# Redesigning an antibody against an archaeal RNA-modifying enzyme

The target is an archaeal 16S rRNA aminocarboxypropyltransferase, or possibly one domain of it. The modelled site combines helices and loops, including the end of the chain.

Target: MKLYAYRVGEDDPKKCTSMVLKRHGLLLILRRMSEIPKRSLVLNPESVTLLMPSDRVFAERYGLTVIDSSWKRSNRIFHVIKRGLHRKLPPLVAVNPINYGRIGFLSSAEALAAALYILGYPSEAEELLSKFKWGPNFLKVNRNALEEYRSSF

Starting antibody Fv: VH: QVQLVQSGAEVKKPGSSVKVSCKASGYAITSGAISWVRQAPGQGLEYLGYILTALGMPNYNEKFKGRVTITADKSTSTAYMELSSLRSEDTAVYYCARKFKKKDSSPKTLVWGQGTMVTVSS VL: DVVMTQSPLSLPVTLGQPASISCRSSQSLLEDDGDNSLNWFQQRPGQSPRRLIYKASNRDSGVPDRFSGSGSGTDFTLKISRVEAEDVGVYYCMQDFQGQATFGQGTKLEIK

Structure prediction before any mutation:
């Protein structure tokens, strides 16, 4: 499955989980909104549409995109992006060092891993998270919730 | 045996709210969906929504969005459905339902509550 | 929204004879795993509904083998091979495709 991160803003590249994943060859960085594949699944916390296991068809054909933005307070970028099929993740617990224990404040790596898990790619989610010392803990903390979500649809 | 026991019948005035409880007996609700369905007198079944109990995440039928609230309390193994701004057409029997899932037989059995009659009249 | 249409809405049947109930959805219920998200329910007079069939063709636990479900995509059928007196009630199809649920109008089965 093709993975993309649309990077917006000035975040330190050394602290950005999408840049770590790029360096391991696991995703492509997009710099312009027009580069987002037209029908990719776009992870958007403002979407009214939840990510479903059945969305797998779109992710396999068109890819999965995360928005990596420093605009956490405004969320304006999510209202401007029209490309792709926008989906919201269920409420999951972050384990990254910046937002540890907070619900819904996932890093790009956590968001992509959650999406892969829900779409039926748990091994790819594990591999992606393995690039971070804290990463494997994400699935340990959220496995019951992710399995509930996936088996309910 | 697994049972879902609902709160008793209620008579409500238009514009008020009702909150129906659904308590699991003989089994703790730690994960899985609890669904809510209603049936007006002489009518068919109508789906209201569900809650994923491990996530604490509800999902609502669009028709009722903004009026229905579904919650769960894992510590008491009780789910709740609250319907606000009641109208006479909300008069119905309200059911909760839950899938019972065993490791070797899935999905297995849908367990229903006994139903709660809610009457909305002036 | 997915609309579920049942026929007939009223079904008088002679004891011991077969019965057949049709359900049509406004869109395909076939999931990407090959399963159909279609269920059949029975509601006897004065009782809570009971699931008979899930995933279009699988009988639920404790359901007699005279009940069978078939179909795929948009067209589904519930069959009772030999109707018994205890089968009196209303039968509903229900789709739960992608986490949303809707019921058909119901089919009232009565003994002639």
């Amino acid at each position: 499955m093709k993975l993309y991160a649309y990077r917006v803003g000035e975040d330190d590249p050394k602290k950005c989980t999408s840049m770590v994943l790029k360096r391991h060859g696991l995703l492509l960085i997009l710099r312009r909104m027009s580069e987002i594949p037209k029908r990719s699944l776009v992870l958007n916390p403002e979407s009214v549409t939840l990510l479903m296991p059945s969305d797998r068809v779109f992710a396999e054909r068109y890819g999965l995109t995360v928005i990596d933005s420093s605009w956490k307070r405004s969320n304006r970028i999510f209202h401007v992006i029209k490309r792709g099929l926008h989906r919201k993740l269920p409420p999951l617990v972050a384990v990254n060092p910046i937002n540890y224990g907070r619900i819904g404040f996932l890093s790009s790596a956590e968001a992509l891993a959650a999406a892969l898990y829900i779409l039926g790619y748990p091994s790819e989610a594990e591999e992606l998270l393995s690039k971070f010392k804290w990463g494997p803990n994400f699935l340990k903390v959220n496995r019951n919730a992710l399995e509930e979500y996936r088996s309910s649809f | 045996q697994v049972q879902l026991v609902q709160s008793g019948a209620e008579v409500k005035k238009p514009g008020s709210s009702v909150k129906v409880s659904c308590k699991a007996s003989g089994y703790a609700i730690t994960s899985g969906a609890i669904s809510w369905v209603r049936q007006a007198p002489g009518q068919g079944l109508e789906y209201l929504g569900y809650i994923l109990t491990a996530l604490g995440m509800p999902n609502y039928n669009e028709k009722f969005k903004g009026r229905v609230t579904i919650t769960a309390d894992k510590s008491t193994s009780t789910a709740y459905m609250e319907l606000s701004s009641l109208r006479s057409e909300d008069t119905a029997v309200y059911y909760c339902a839950r899938k019972f899932k065993k490791k070797d037989s899935s999905p297995k059995t849908l367990v229903w509550g006994q139903g709660t009659m809610v009457t909305v009249s002036s | 929204d997915v609309v579920m249409t049942q026929s007939p809405l009223s079904l008088p049947v002679t004891l011991g004879q077969p019965a057949s109930i049709s359900c049509r959805s406004s869109q395909s219920l076939l999931e990407d795993d090959g399963d159909n998200s279609l269920n059949w329910f029975q509601q006897r007079p004065g009782q809570s509904p009971r699931r008979l069939i899930y995933k279009a063709s699988n009988r639920d636990s404790g359901v007699p083998d005279r009940f069978s479900g078939s179909g795929s995509g948009t067209d589904f059928t519930l069959k009772i091979s030999r109707v018994e007196a205890e089968d009196v009630g209303v039968y509903y199809c229900m789709q739960d495709f992608q986490g949303q649920a809707t019921f058909g109008q119901g089919t009232k089965l009565e003994i002639k």

Numbering is sequential along each chain. Binder residues are marked VH or VL, and all others are the target's. Both the structures and the effects of substitutions come from computer prediction, with nothing measured.

Initially, VH L52 lies against E148, Y149, S152 and F153, and VH L55 against P90, P91, A145 and Y149. The backbone of VH residues 32 and 53–55 hydrogen-bonds to E148.

## VH Y50M/K101G and VL E31H

What happens with VH Y50M/K101G and VL E31H? Computed binding falls sharply, and the antibody cannot be placed reliably. Only VH Y50 had a steady contact, with F153, so losing its ring may matter, though the substitutions cannot be separated.

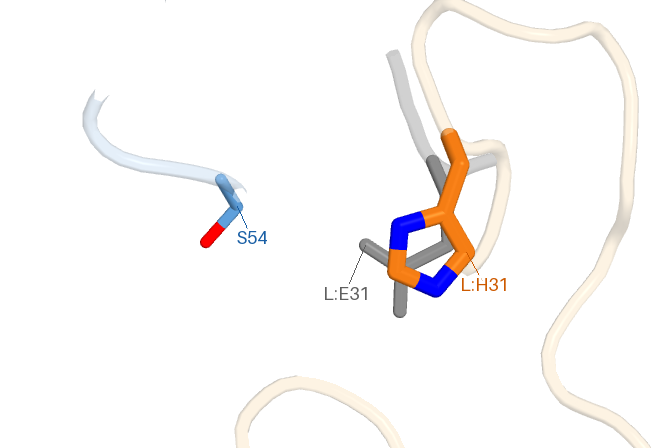
VL E31H near S54, overlaid on the earlier pose, with the old side chain gray, the new one orange and the target blue. In every panel, a dashed line is a polar contact in that particular model; the discussion ignores those that don't recur across predictions.

## VH T53N/L55Y

How does VH T53N/L55Y fare? It comes out far behind in the prediction, with no dependable pose. Both positions belong to the loop holding E148, and tyrosine may be too bulky for leucine's place beside P90 and P91.

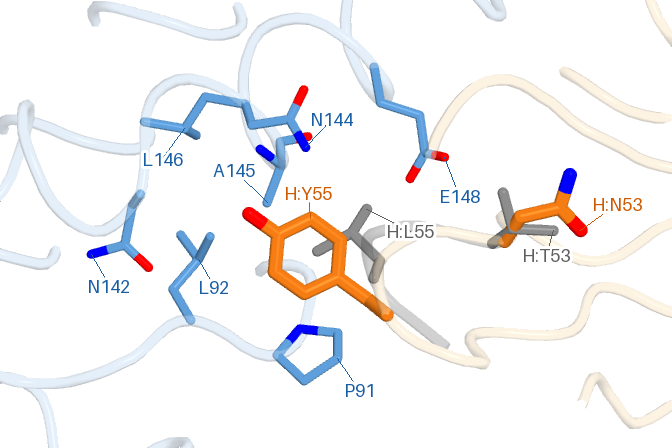
VH T53N/L55Y overlaid on the earlier pose, near P91, A145 and E148.

## VH T30I/L52M and VL D32P

What about VH T30I/L52M with VL D32P? This variant is predicted to improve binding and becomes the running best. Flexible VH M52 keeps leucine's partners, while VH I30 grazes E147 and S151. VL P32 settles against S54 and F58, where aspartate only skimmed the surface; a nonpolar ring plausibly suits F58 better than a charge.

Elsewhere, hydrogen bonds form from the VH A33 backbone to S152 and from VH T53 to E148, and VH A54 meets A145. VH G32 loses its bond to E148, while VH Y50 and VH M57 ease away from F153 and L50, respectively. No single substitution can take the credit.

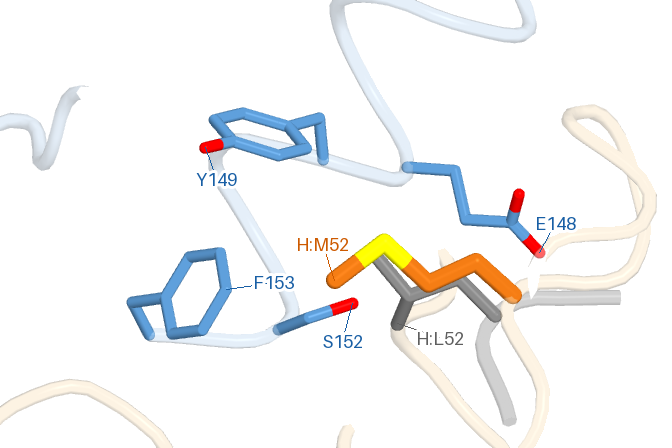
VH L52M among E148, Y149, S152 and F153.

## VH I30H/M52Y/T53L

Where does VH I30H/M52Y/T53L lead? It gives a much poorer predicted binder that finds no clear position. Leucine lacks the hydroxyl that VH T53 offered E148, and a rigid tyrosine may not fit where methionine did.

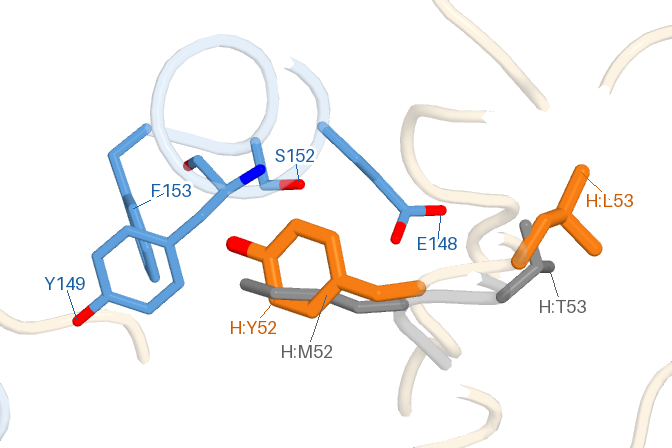
VH M52Y/T53L overlaid on the earlier pose, near E148, Y149 and F153.

## VH S31N/Y50V/L55R

What follows from VH S31N/Y50V/L55R? Computed binding drops steeply, leaving the pose uncertain. VH S31 and VH Y50 made only glancing contacts, so suspicion falls on arginine, which would bring a charge into the largely nonpolar patch around VH L55.

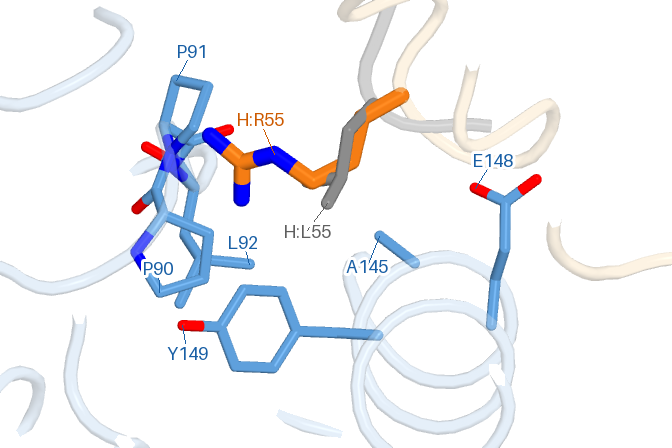
VH L55R overlaid on the earlier pose, near P90, P91 and Y149.

## VH A54V/M57F

Does VH A54V/M57F change anything? Predicted binding holds about level, and the running best stays. Valine keeps alanine's contacts and adds N144, while phenylalanine keeps P91 and trades Y149 for L50. Both positions seem to tolerate larger nonpolar groups, although opposing effects could cancel.

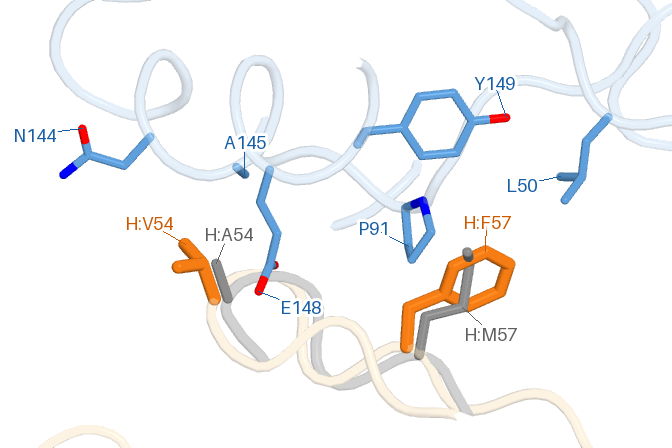
VH A54V/M57F with L50, P91, N144 and Y149.

## VH R98H and VL E31R

What is the effect of VH R98H with VL E31R? The pair is predicted to destabilize the complex severely, and no reliable pose emerges. In the running best, VH R98 forms a salt bridge with E148 and VL E31 hydrogen-bonds to S54. Histidine is shorter and mostly neutral, and arginine cannot accept a hydrogen bond as glutamate does, so both contacts are at risk.

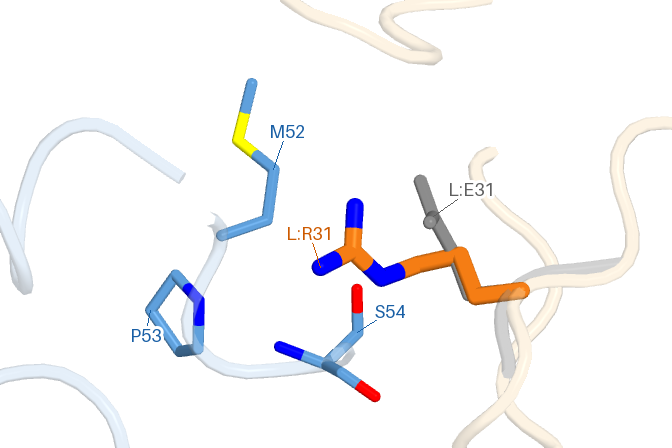
VL E31R overlaid on the earlier pose, near P53 and S54.

## VH G32L and VL D33R

And VH G32L with VL D33R? Computed binding goes far down, with no trustworthy placement. Leucine may crowd E148, S151 and S152, which glycine just brushed, while arginine replaces a short acidic side chain resting on S54. Either could be responsible.

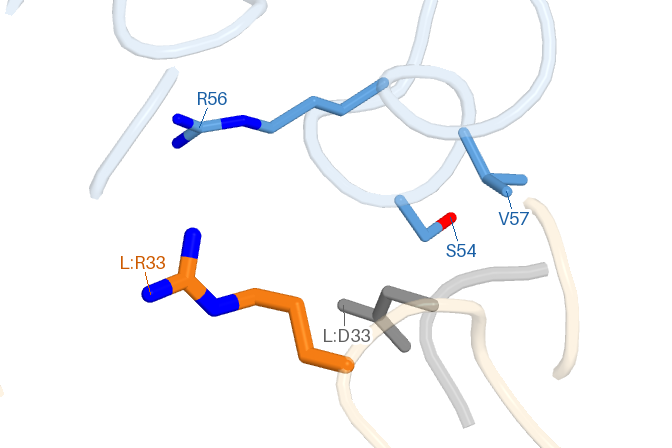
VL D33R near S54, R56 and V57.

## VH P58T/K108H

How does VH P58T/K108H compare? It comes out far ahead in the prediction and becomes the running best. The contacts do not explain why. Neither residue at VH position 58 steadily touches the target, histidine meets S151 more lightly than lysine did, and the VH R98 salt bridge to E148 disappears. That bridge is evidently dispensable here.

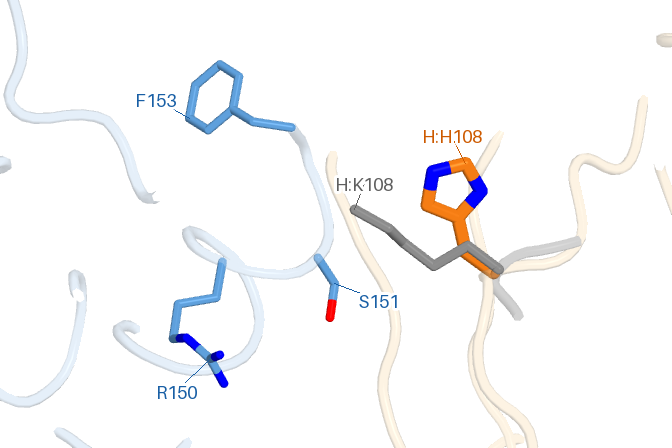
VH K108H near R150, S151 and F153.

## VH A54S/L55T and VL G99L

What comes of VH A54S/L55T with VL G99L? The variant is predicted to impair binding greatly, and its pose is unresolved. Two nonpolar side chains against A145 turn polar, and threonine may be too short to cover P90, P91 and Y149. Leucine also adds bulk near target M52 and F153.

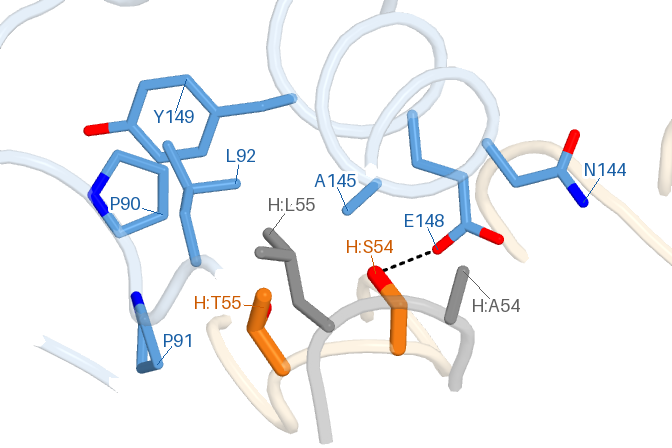
VH A54S/L55T near P91, A145, E148 and Y149.

## VH A54S and VL G99L

What if only VH A54S and VL G99L are made? Computed binding still goes down, but less, suggesting that VH L55T added harm of its own. Serine gains a hydrogen bond to E148. VL L99 reaches target M52, P53 and S151, and its backbone bonds to S152. Yet the pose shifts and VH M52 loses F153, so new contacts need not mean a better fit.

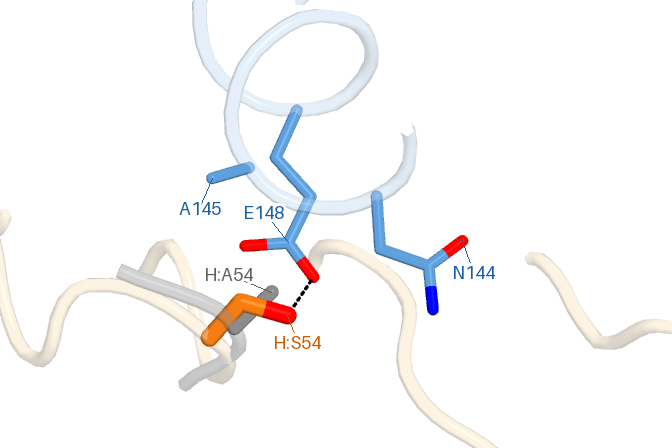
VH A54S beside N144, A145 and E148.

## VH K101R and VL E31R/F97L

How about VH K101R with VL E31R/F97L? This is a far poorer predicted binder, lacking a settled pose. VH K101 only brushed S151 and VL F97 had no steady partner, making the VL E31 hydrogen bond to S54 the most visible likely casualty.

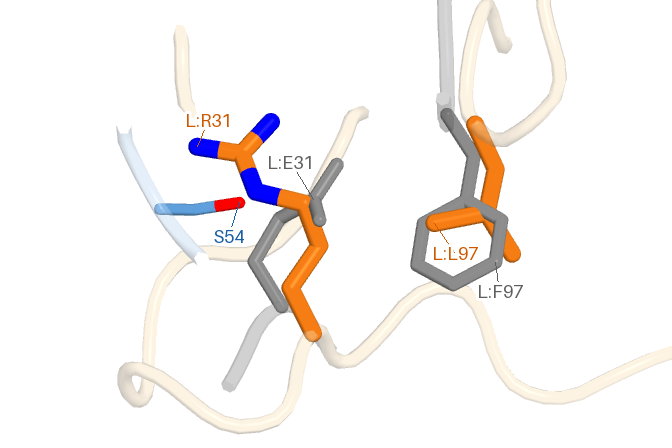
VL E31R/F97L overlaid on the earlier pose, with S54.

## VL F97L/G99L

What does VL F97L/G99L do? It falls far behind in the prediction. VL L97 grazes target M52, and VL L99 presses against S152 and F153. A salt bridge forms between VH D104 and R150, and VL P32 reaches D55, but VH M52 loses F153, VH A54 loses A145 and VH M57 loses Y149. In both resolved variants containing VL L99, VH M52 leaves F153, suggesting that leucine disturbs the VH fit.

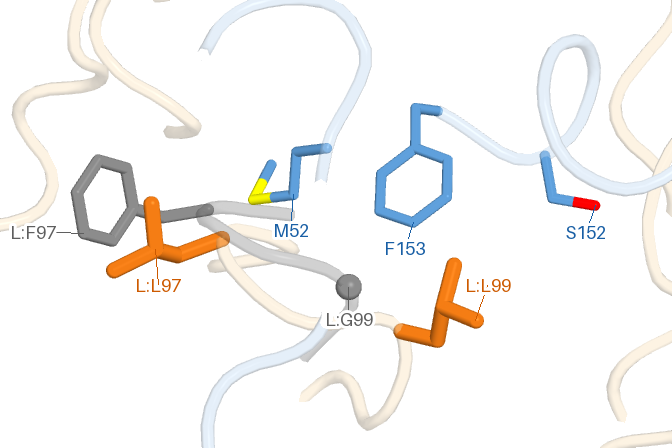
VL F97L/G99L near target M52, S152 and F153.

## VH L55T and VL E31R

What results from pairing VH L55T with VL E31R? Computed binding plunges, and no clear pose remains. The nonpolar contacts around P91 and the hydrogen bond to S54 probably both suffer, though their shares are unknown.

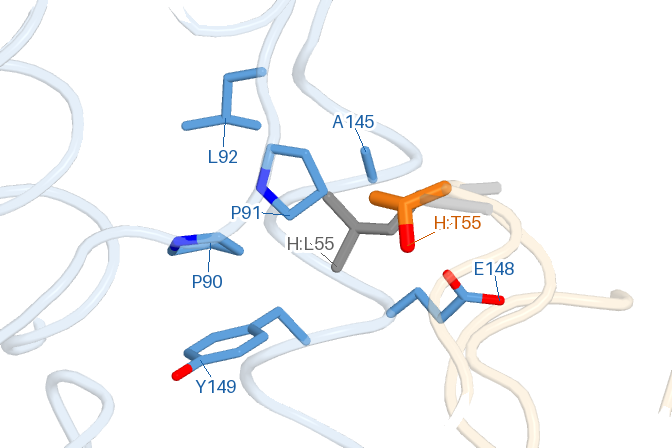
VH L55T overlaid on the earlier pose, near P90, P91 and Y149.

## What the predictions favor

The best design carries VH T30I/L52M/P58T/K108H and VL D32P. It is a far better predicted binder than the start, with a confidently modelled interface.

Final design: VH: QVQLVQSGAEVKKPGSSVKVSCKASGYAIISGAISWVRQAPGQGLEYLGYIMTALGMTNYNEKFKGRVTITADKSTSTAYMELSSLRSEDTAVYYCARKFKKKDSSPHTLVWGQGTMVTVSS VL: DVVMTQSPLSLPVTLGQPASISCRSSQSLLEPDGDNSLNWFQQRPGQSPRRLIYKASNRDSGVPDRFSGSGSGTDFTLKISRVEAEDVGVYYCMQDFQGQATFGQGTKLEIK

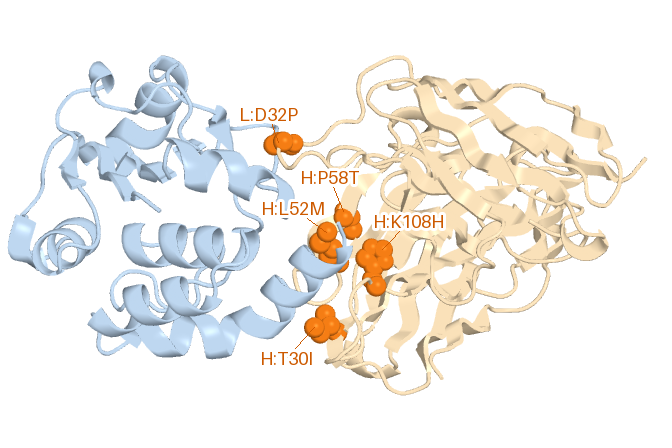
The final complex, with the target pale blue, the binder pale orange and the changed side chains as orange spheres.

The predictions favor a VH loop at positions 52–57 that hydrogen-bonds to E148 and surrounds it with nonpolar contacts. That means flexible VH M52 against Y149 and F153, the VH T53 hydroxyl toward E148, alanine or perhaps valine at VH 54, VH L55 beside P90 and P91, and a hydrophobic residue at VH 57. Nearby, VH I30 rests on E147. Around S54, acidic VL E31 and VL D33 flank VL P32, which also meets F58. VH T58 and VH H108 are favored together, for unclear reasons.

The predictions disfavor variants that replace VH L55, put arginine at VL 31 or 33, or swap VH G32 or VL G99 for leucine. Because substitutions came in groups, most of these warnings apply more firmly to the combinations than to any one residue.